Substitutions in a minibinder against the activator of ProP

Our target is the activator of osmoprotectant transporter ProP from Oxalobacteraceae, possibly a single domain of it: MTTTETTPNPIQSARTLLKELQEKFAVFGDFLPLAIGIDKQLIAQIPDVSRKSLRTALGIHTNSLRYLKGMEKATVRFNLDGSNADEVTDVHRTHATTTLKERFKKNAEQRKAQRQAEETQRKAAAKQREAEEAERLRAEKLTQLAEKFSRKN

We start from this 88-residue minibinder: MSADEFIDLLNMGQQLMPEKQLIKYAKVVQRIYKKAEKAGDEFDFSKYGRKKMKFMDDNDPDYENEKQFNKLLKFVEDLEKEIEKDTQ

Every structure and binding effect here is a computed prediction, plausible perhaps, but not measured.

The first candidate is Gln15Val/Phe55Gln, and the prediction is binding greatly weakened relative to the start. The binder's loop residue Gln15 lies against target Tyr67, Leu68 and Met71 and hydrogen bonds to Arg77, His92 and His95, while Phe55, in helix 3, only grazes target Arg55. With both replaced, the binder has no reliable placement. A branched, nonpolar valine may suit this loop poorly, though either substitution could be responsible.

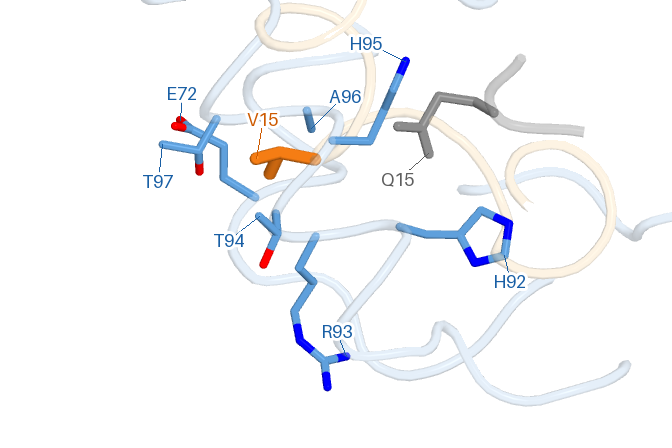
Gln15Val laid onto the earlier pose near target His92 and His95, with the old side chain gray, the new one orange and target residues blue. Dashes in these pictures mark polar contacts in a single prediction; the description keeps to bonds found in a majority of the models.

Here's my read on Asp58Glu/Gln68Leu: a large predicted loss in affinity. Both original residues meet target Arg55, Asp58 from helix 3 through a backbone hydrogen bond and Gln68 from helix 4 through packing. No convincing complex emerges afterward, so lengthening the acid or removing the amide may disturb the fit around that arginine.

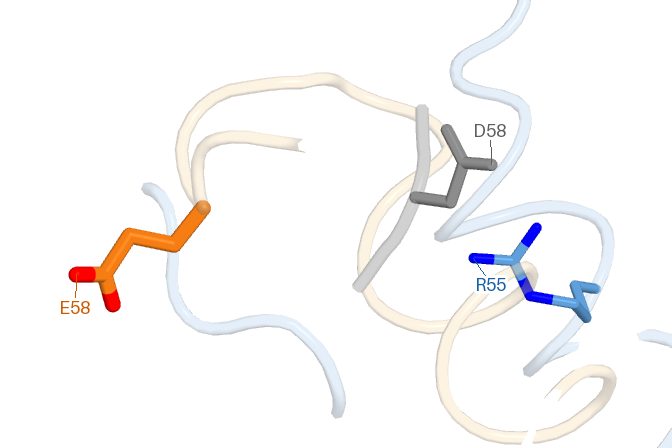
Asp58Glu laid onto the earlier pose beside target Arg55.

Consider Met56Glu/Asn59Ser, both in helix 3. Relative to the start, predicted affinity is lowered. Position 56 loses its backbone hydrogen bond to target Arg55, and Ser59, perhaps too short, drops the asparagine's bonds to the backbone of target Arg51 and Lys52. The binder shifts, bringing its Asp58 to target Ser50 and taking its Gln68 off Arg55.

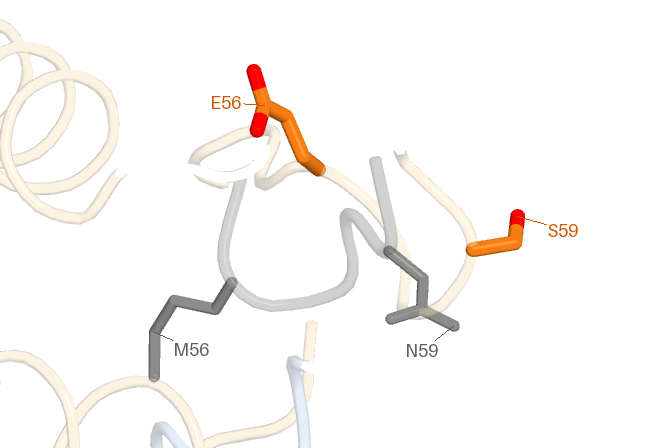
Met56Glu and Asn59Ser, with the old binder laid onto the new pose.

With Ile7Asp/Gln68Tyr, binding is expected to stay about level with the start. In helix 1, Asp7 replaces packing against target Lys106 with a salt bridge, while Tyr68 rests on target Arg55 as glutamine does. Binder Asn11 loses touch with target Asn63. These exchanges seem to balance, and we keep the starting design.

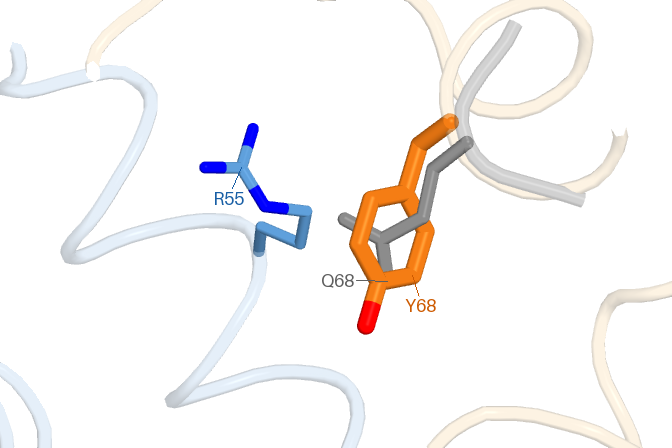
Gln68Tyr beside target Arg55.

Once Met17Leu/Asn65Arg is in the sequence, modelled affinity is lower. Both positions are in loops. Leu17 keeps the backbone hydrogen bond to target His92, but Arg65 loses the asparagine's packing and hydrogen bonds with target Asp39, despite its complementary charge. The binder moves, and its Ile7 and Asn11 lose their contacts too. Arginine may simply be too long here.

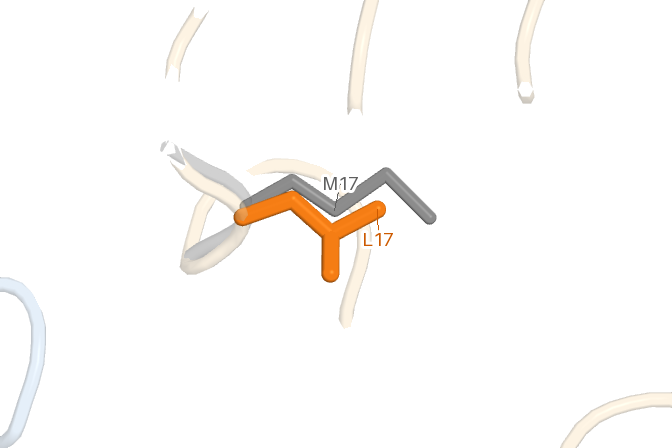
A close view of Met17Leu in the binder.

For Asp8Asn/Gln15Asn, the prediction is binding greatly improved over the start. Position 8, in helix 1, goes from no steady contact to brushing target Asn63. The shorter Asn15 retains only its backbone hydrogen bond to target Arg77. As the pose shifts, binder Asp4 gains a salt bridge to target Lys106 and binder Met12 settles on target Thr56 and Gly59, while the binder's Ile7, Asn11 and Leu16 each lose some packing. The contacts alone don't explain so large a gain. We carry both substitutions forward.

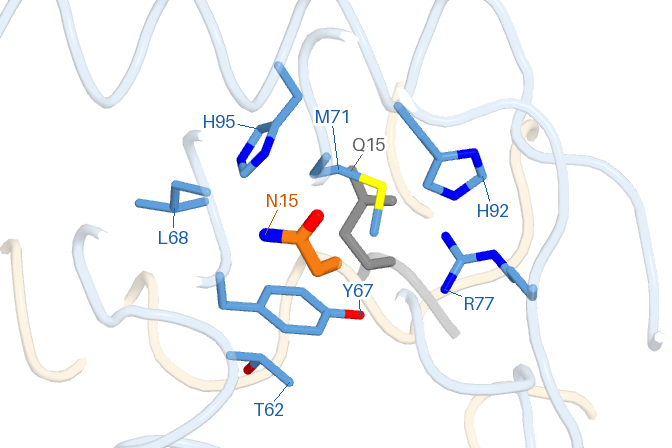
Gln15Asn among target Tyr67, Met71, Arg77, His92 and His95.

My read on Asp57Glu/Asp60Ala is a predicted loss in affinity against this new best design. Binder Asp57, in helix 3, forms salt bridges with target Lys52 and Arg55, and Asp60, in the following loop, with target Arg51 and Arg55. All of these disappear, although Glu57 still touches Lys52. Since glutamate keeps the charge, this basic patch probably cares about an acid's reach as well.

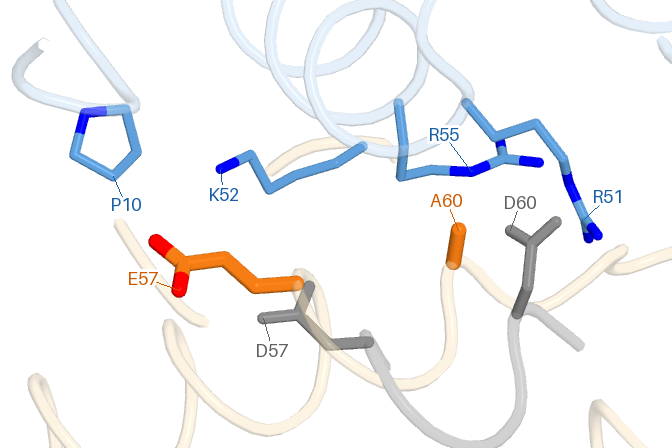
Asp57Glu and Asp60Ala with target Arg51, Lys52 and Arg55.

Now consider Glu19Lys/Arg50Phe. Relative to the best design so far, predicted affinity is sharply lowered. Glu19, in helix 2, sits against target Thr89 and Val91, whereas Arg50, in helix 3, has no lasting target contact. The variant cannot be placed with confidence. The charge reversal may upset the interface, or the phenylalanine may upset the binder itself.

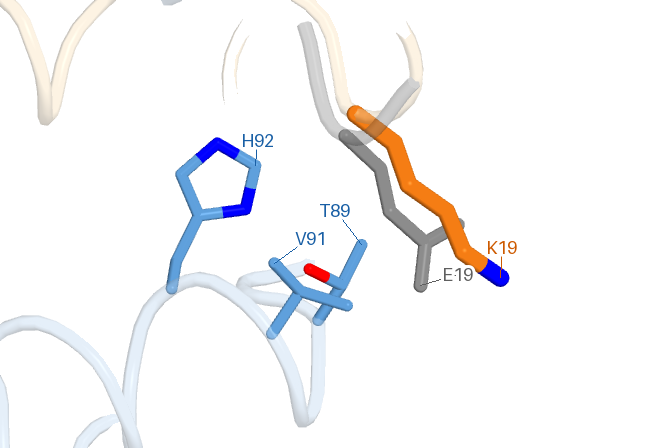
Glu19Lys near target Thr89, Val91 and His92.

With Met12Gly/Met56Gln, binding is expected to decrease steeply. The binder's loop residue Met12 covers target Thr56 and Gly59, and its Met56 leans on target Arg55. Without them, no dependable pose is found. Glycine removes a side chain and loosens the backbone, and glutamine is more polar than methionine, so lost nonpolar packing is a plausible cause.

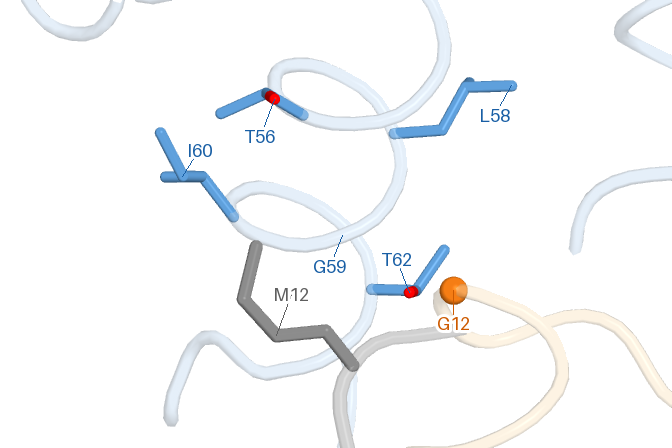
Met12Gly laid onto the earlier pose near target Thr56, Gly59 and Ile60.

Once Asp41Gln/Asp62Glu is in place, computed affinity is lower. Of these two loop positions, 41 has no steady target contact before or after, while 62 loses its salt bridge to target Lys40. The pose shifts, and binder Asp4 and Met12 lose their contacts. Again, a longer acid may misplace the charge.

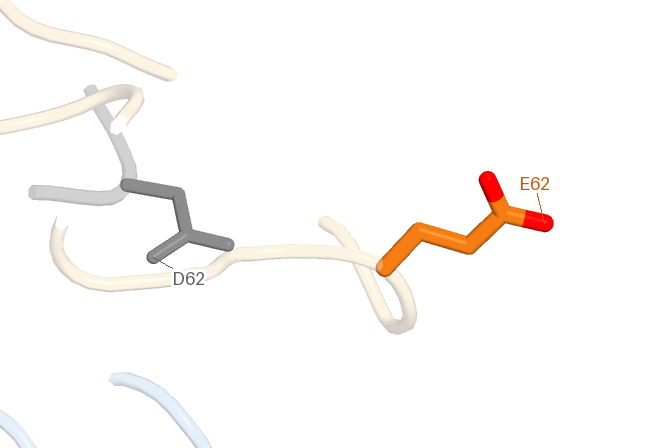
Asp62Glu, with the old binder laid onto the new pose.

For Glu19Asp/Met56Glu, the prediction is binding greatly weakened. Asp19 stays against target Thr89 and Val91 and even adds hydrogen bonds to Thr89 and His92. Glu56, however, scarcely reaches target Arg55, where methionine packs. The binder shifts, its Met12 leaves target Thr56 and Gly59, and its Gln14 loses a hydrogen bond to target His95. Putting an acid near an arginine does not guarantee a salt bridge.

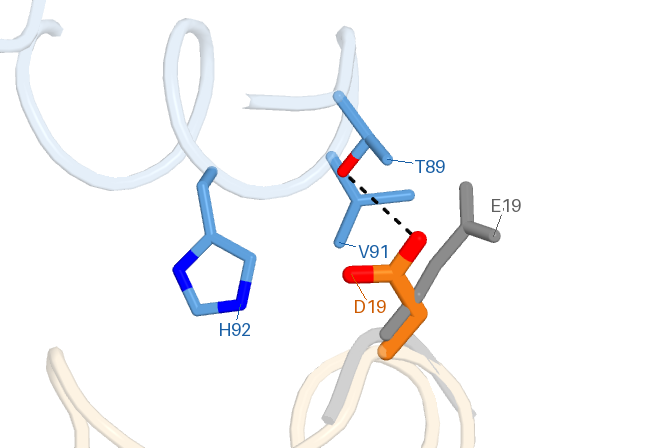
Glu19Asp with target Thr89, Val91 and His92.

Here's my read on Asn15Ser/Leu22Ser: a large loss in modelled affinity. Beforehand, the backbone of Asn15 bonds to target Arg77, and Leu22, in helix 2, nestles against target Val91, His92 and His95. Afterward there is no trustworthy pose. Serine probably cannot fill the leucine's space, though this pair doesn't separate the two effects.

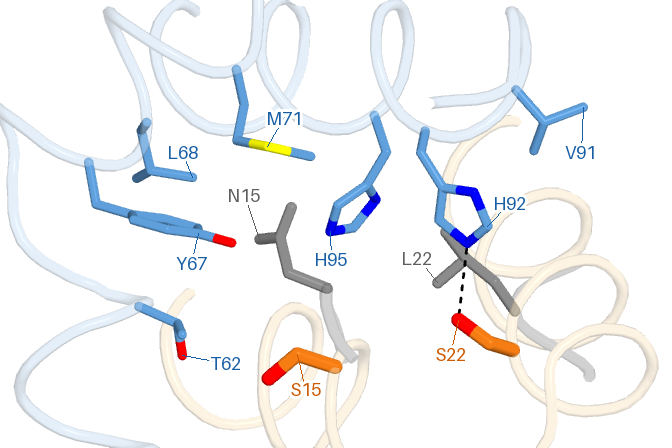
Asn15Ser and Leu22Ser near target Met71, Val91, His92 and His95.

Consider Glu19Ile/Glu42Asp. Relative to the best design so far, predicted affinity is lowered. Ile19 touches target Thr89 and Val91 just as glutamate does, and the binder's loop position 42 has no stable target contact in either form. The contacts leave this result unexplained.

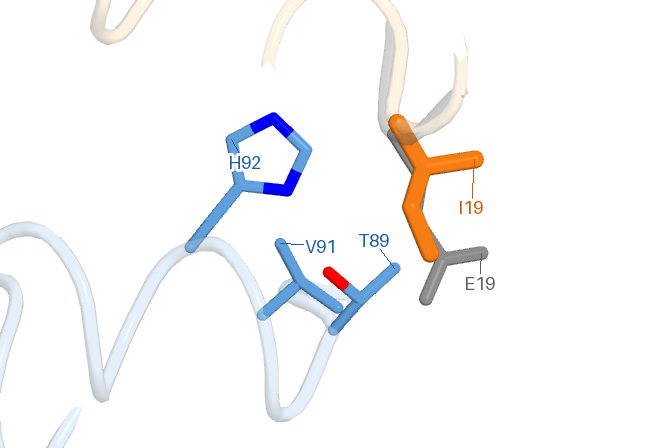
Glu19Ile beside target Thr89, Val91 and His92.

With Asp4Met/Gln14Ala, binding is expected to increase. In helix 1, Met4 exchanges the salt bridge to target Lys106 for packing against both Glu102 and Lys106. In the loop, Ala14 gives up a hydrogen bond to target His95, but binder Asn11 gains one. Binder Asn15 adds contacts with target Met71 and Arg77, while Met12 leaves target Thr56. Methionine may suit the carbon stems of those charged side chains, and alanine may give its neighbors room. Both substitutions are carried forward.

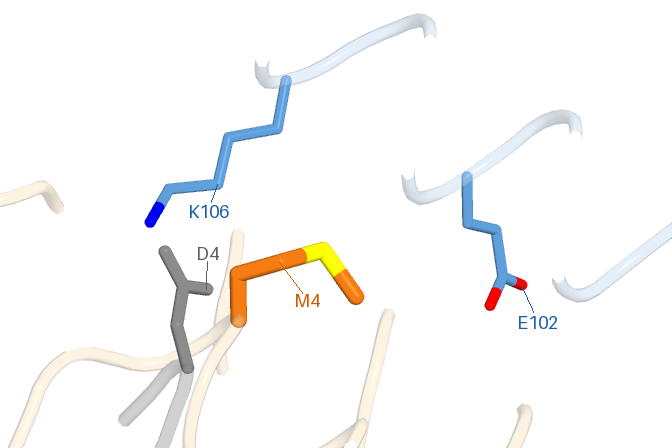
Asp4Met with target Glu102 and Lys106.

Once Met4Asp/Met56Gln is in that new sequence, predicted affinity is much lower. The restored Asp4 loses the packing on target Glu102 and Lys106 without recovering its salt bridge. Gln56 loses both packing and a backbone hydrogen bond with target Arg55. Every candidate replacing Met56 with a polar residue has fared worse, which suggests that methionine matters, although it never changes alone.

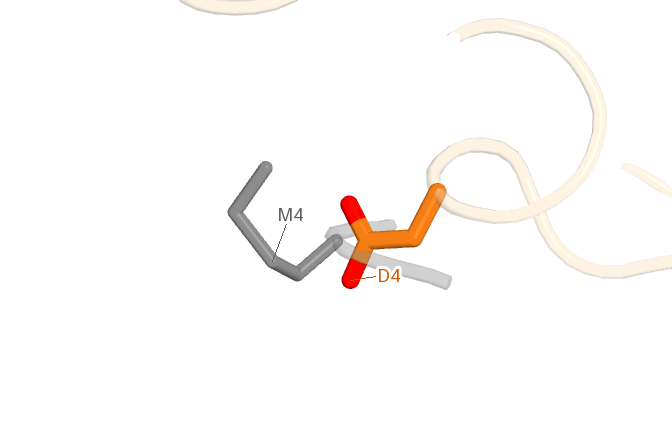
Met4Asp, with the old binder laid onto the new pose.

For Asn15Gln/Tyr33Lys, the prediction is binding essentially unchanged from the best design so far. Gln15 lies against target Tyr67 and Leu68 instead of Met71 and His92, still hydrogen bonding to Arg77, His92 and His95. In helix 2, Lys33 keeps the tyrosine's contact with target Glu102 and adds a salt bridge, but binder Met4 leaves Glu102 and binder Glu37 loses its bridge to target Lys105. Gains and losses may cancel, and neither substitution is kept.

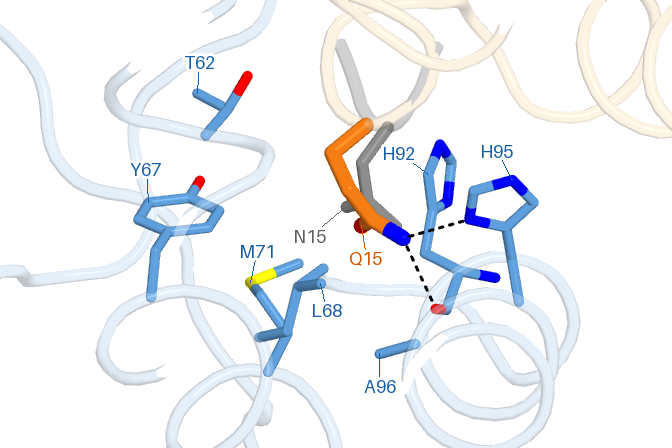
Asn15Gln among target Tyr67, Leu68, Met71, His92 and His95.

My read on Asn15Ser/Asp60Leu is no real difference in predicted affinity. Ser15 holds only the backbone bond to target Arg77. Leu60 trades salt bridges for packing along target Arg51, Lys52 and Arg55, plus a backbone bond to Arg55, which may compensate. Neither is kept. That serine is tolerated here points toward Leu22Ser as the likelier cause of the loss with Asn15Ser/Leu22Ser.

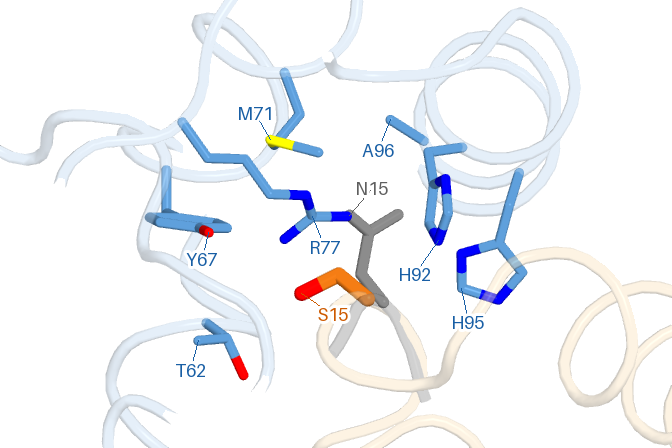
Asn15Ser near target Met71, Arg77, His92 and His95.

The best design overall carries Asp4Met/Asp8Asn/Gln14Ala/Gln15Asn. It is predicted to bind far better than the start, with a confidently modelled interface.

Its sequence is: MSAMEFINLLNMGANLMPEKQLIKYAKVVQRIYKKAEKAGDEFDFSKYGRKKMKFMDDNDPDYENEKQFNKLLKFVEDLEKEIEKDTQ

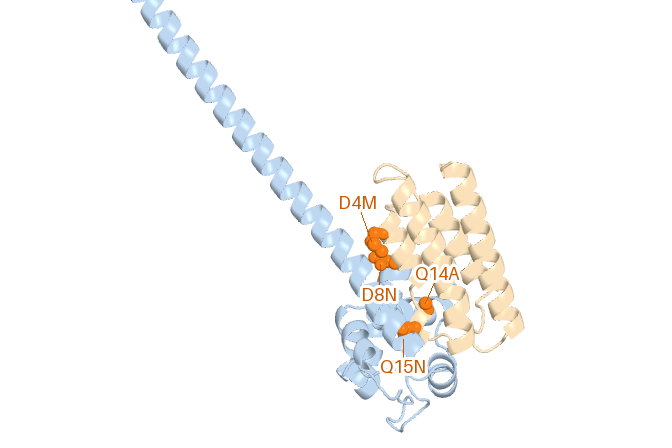
The whole final complex, with the target pale blue, the binder pale orange and side chains that differ from the start as orange spheres.

So what does this target want from a binder? Since the substitutions come in pairs, the lessons for single positions are inferences. The predictions favor a loop whose backbone bonds to target Arg77 and His92 from positions 15 and 17, with a polar side chain at 15. The best design has asparagine there, alongside Asn8, though glutamine and serine each appear in a comparable candidate. Around that loop, the predictions favor nonpolar packing: binder Met12 on target Gly59 and Ile60, Leu16 on target Leu34 and Leu58, and Leu22 on target Val91, His92 and His95. Binder Met4, paired with a small Ala14, extends the interface to target Glu102 and Lys106.

At the target's basic Lys40, Arg51, Lys52 and Arg55, the predictions favor binder Met56 and short acids at 57 and 62, with either aspartate or leucine at 60. They also favor keeping the binder's Glu19. They argue against lengthening those short acids, making position 56 polar, stripping down the side chains at 12 or 22, and placing valine at 15 or arginine at 65. Above all, an added hydrogen bond or salt bridge need not raise predicted affinity when contacts are lost elsewhere.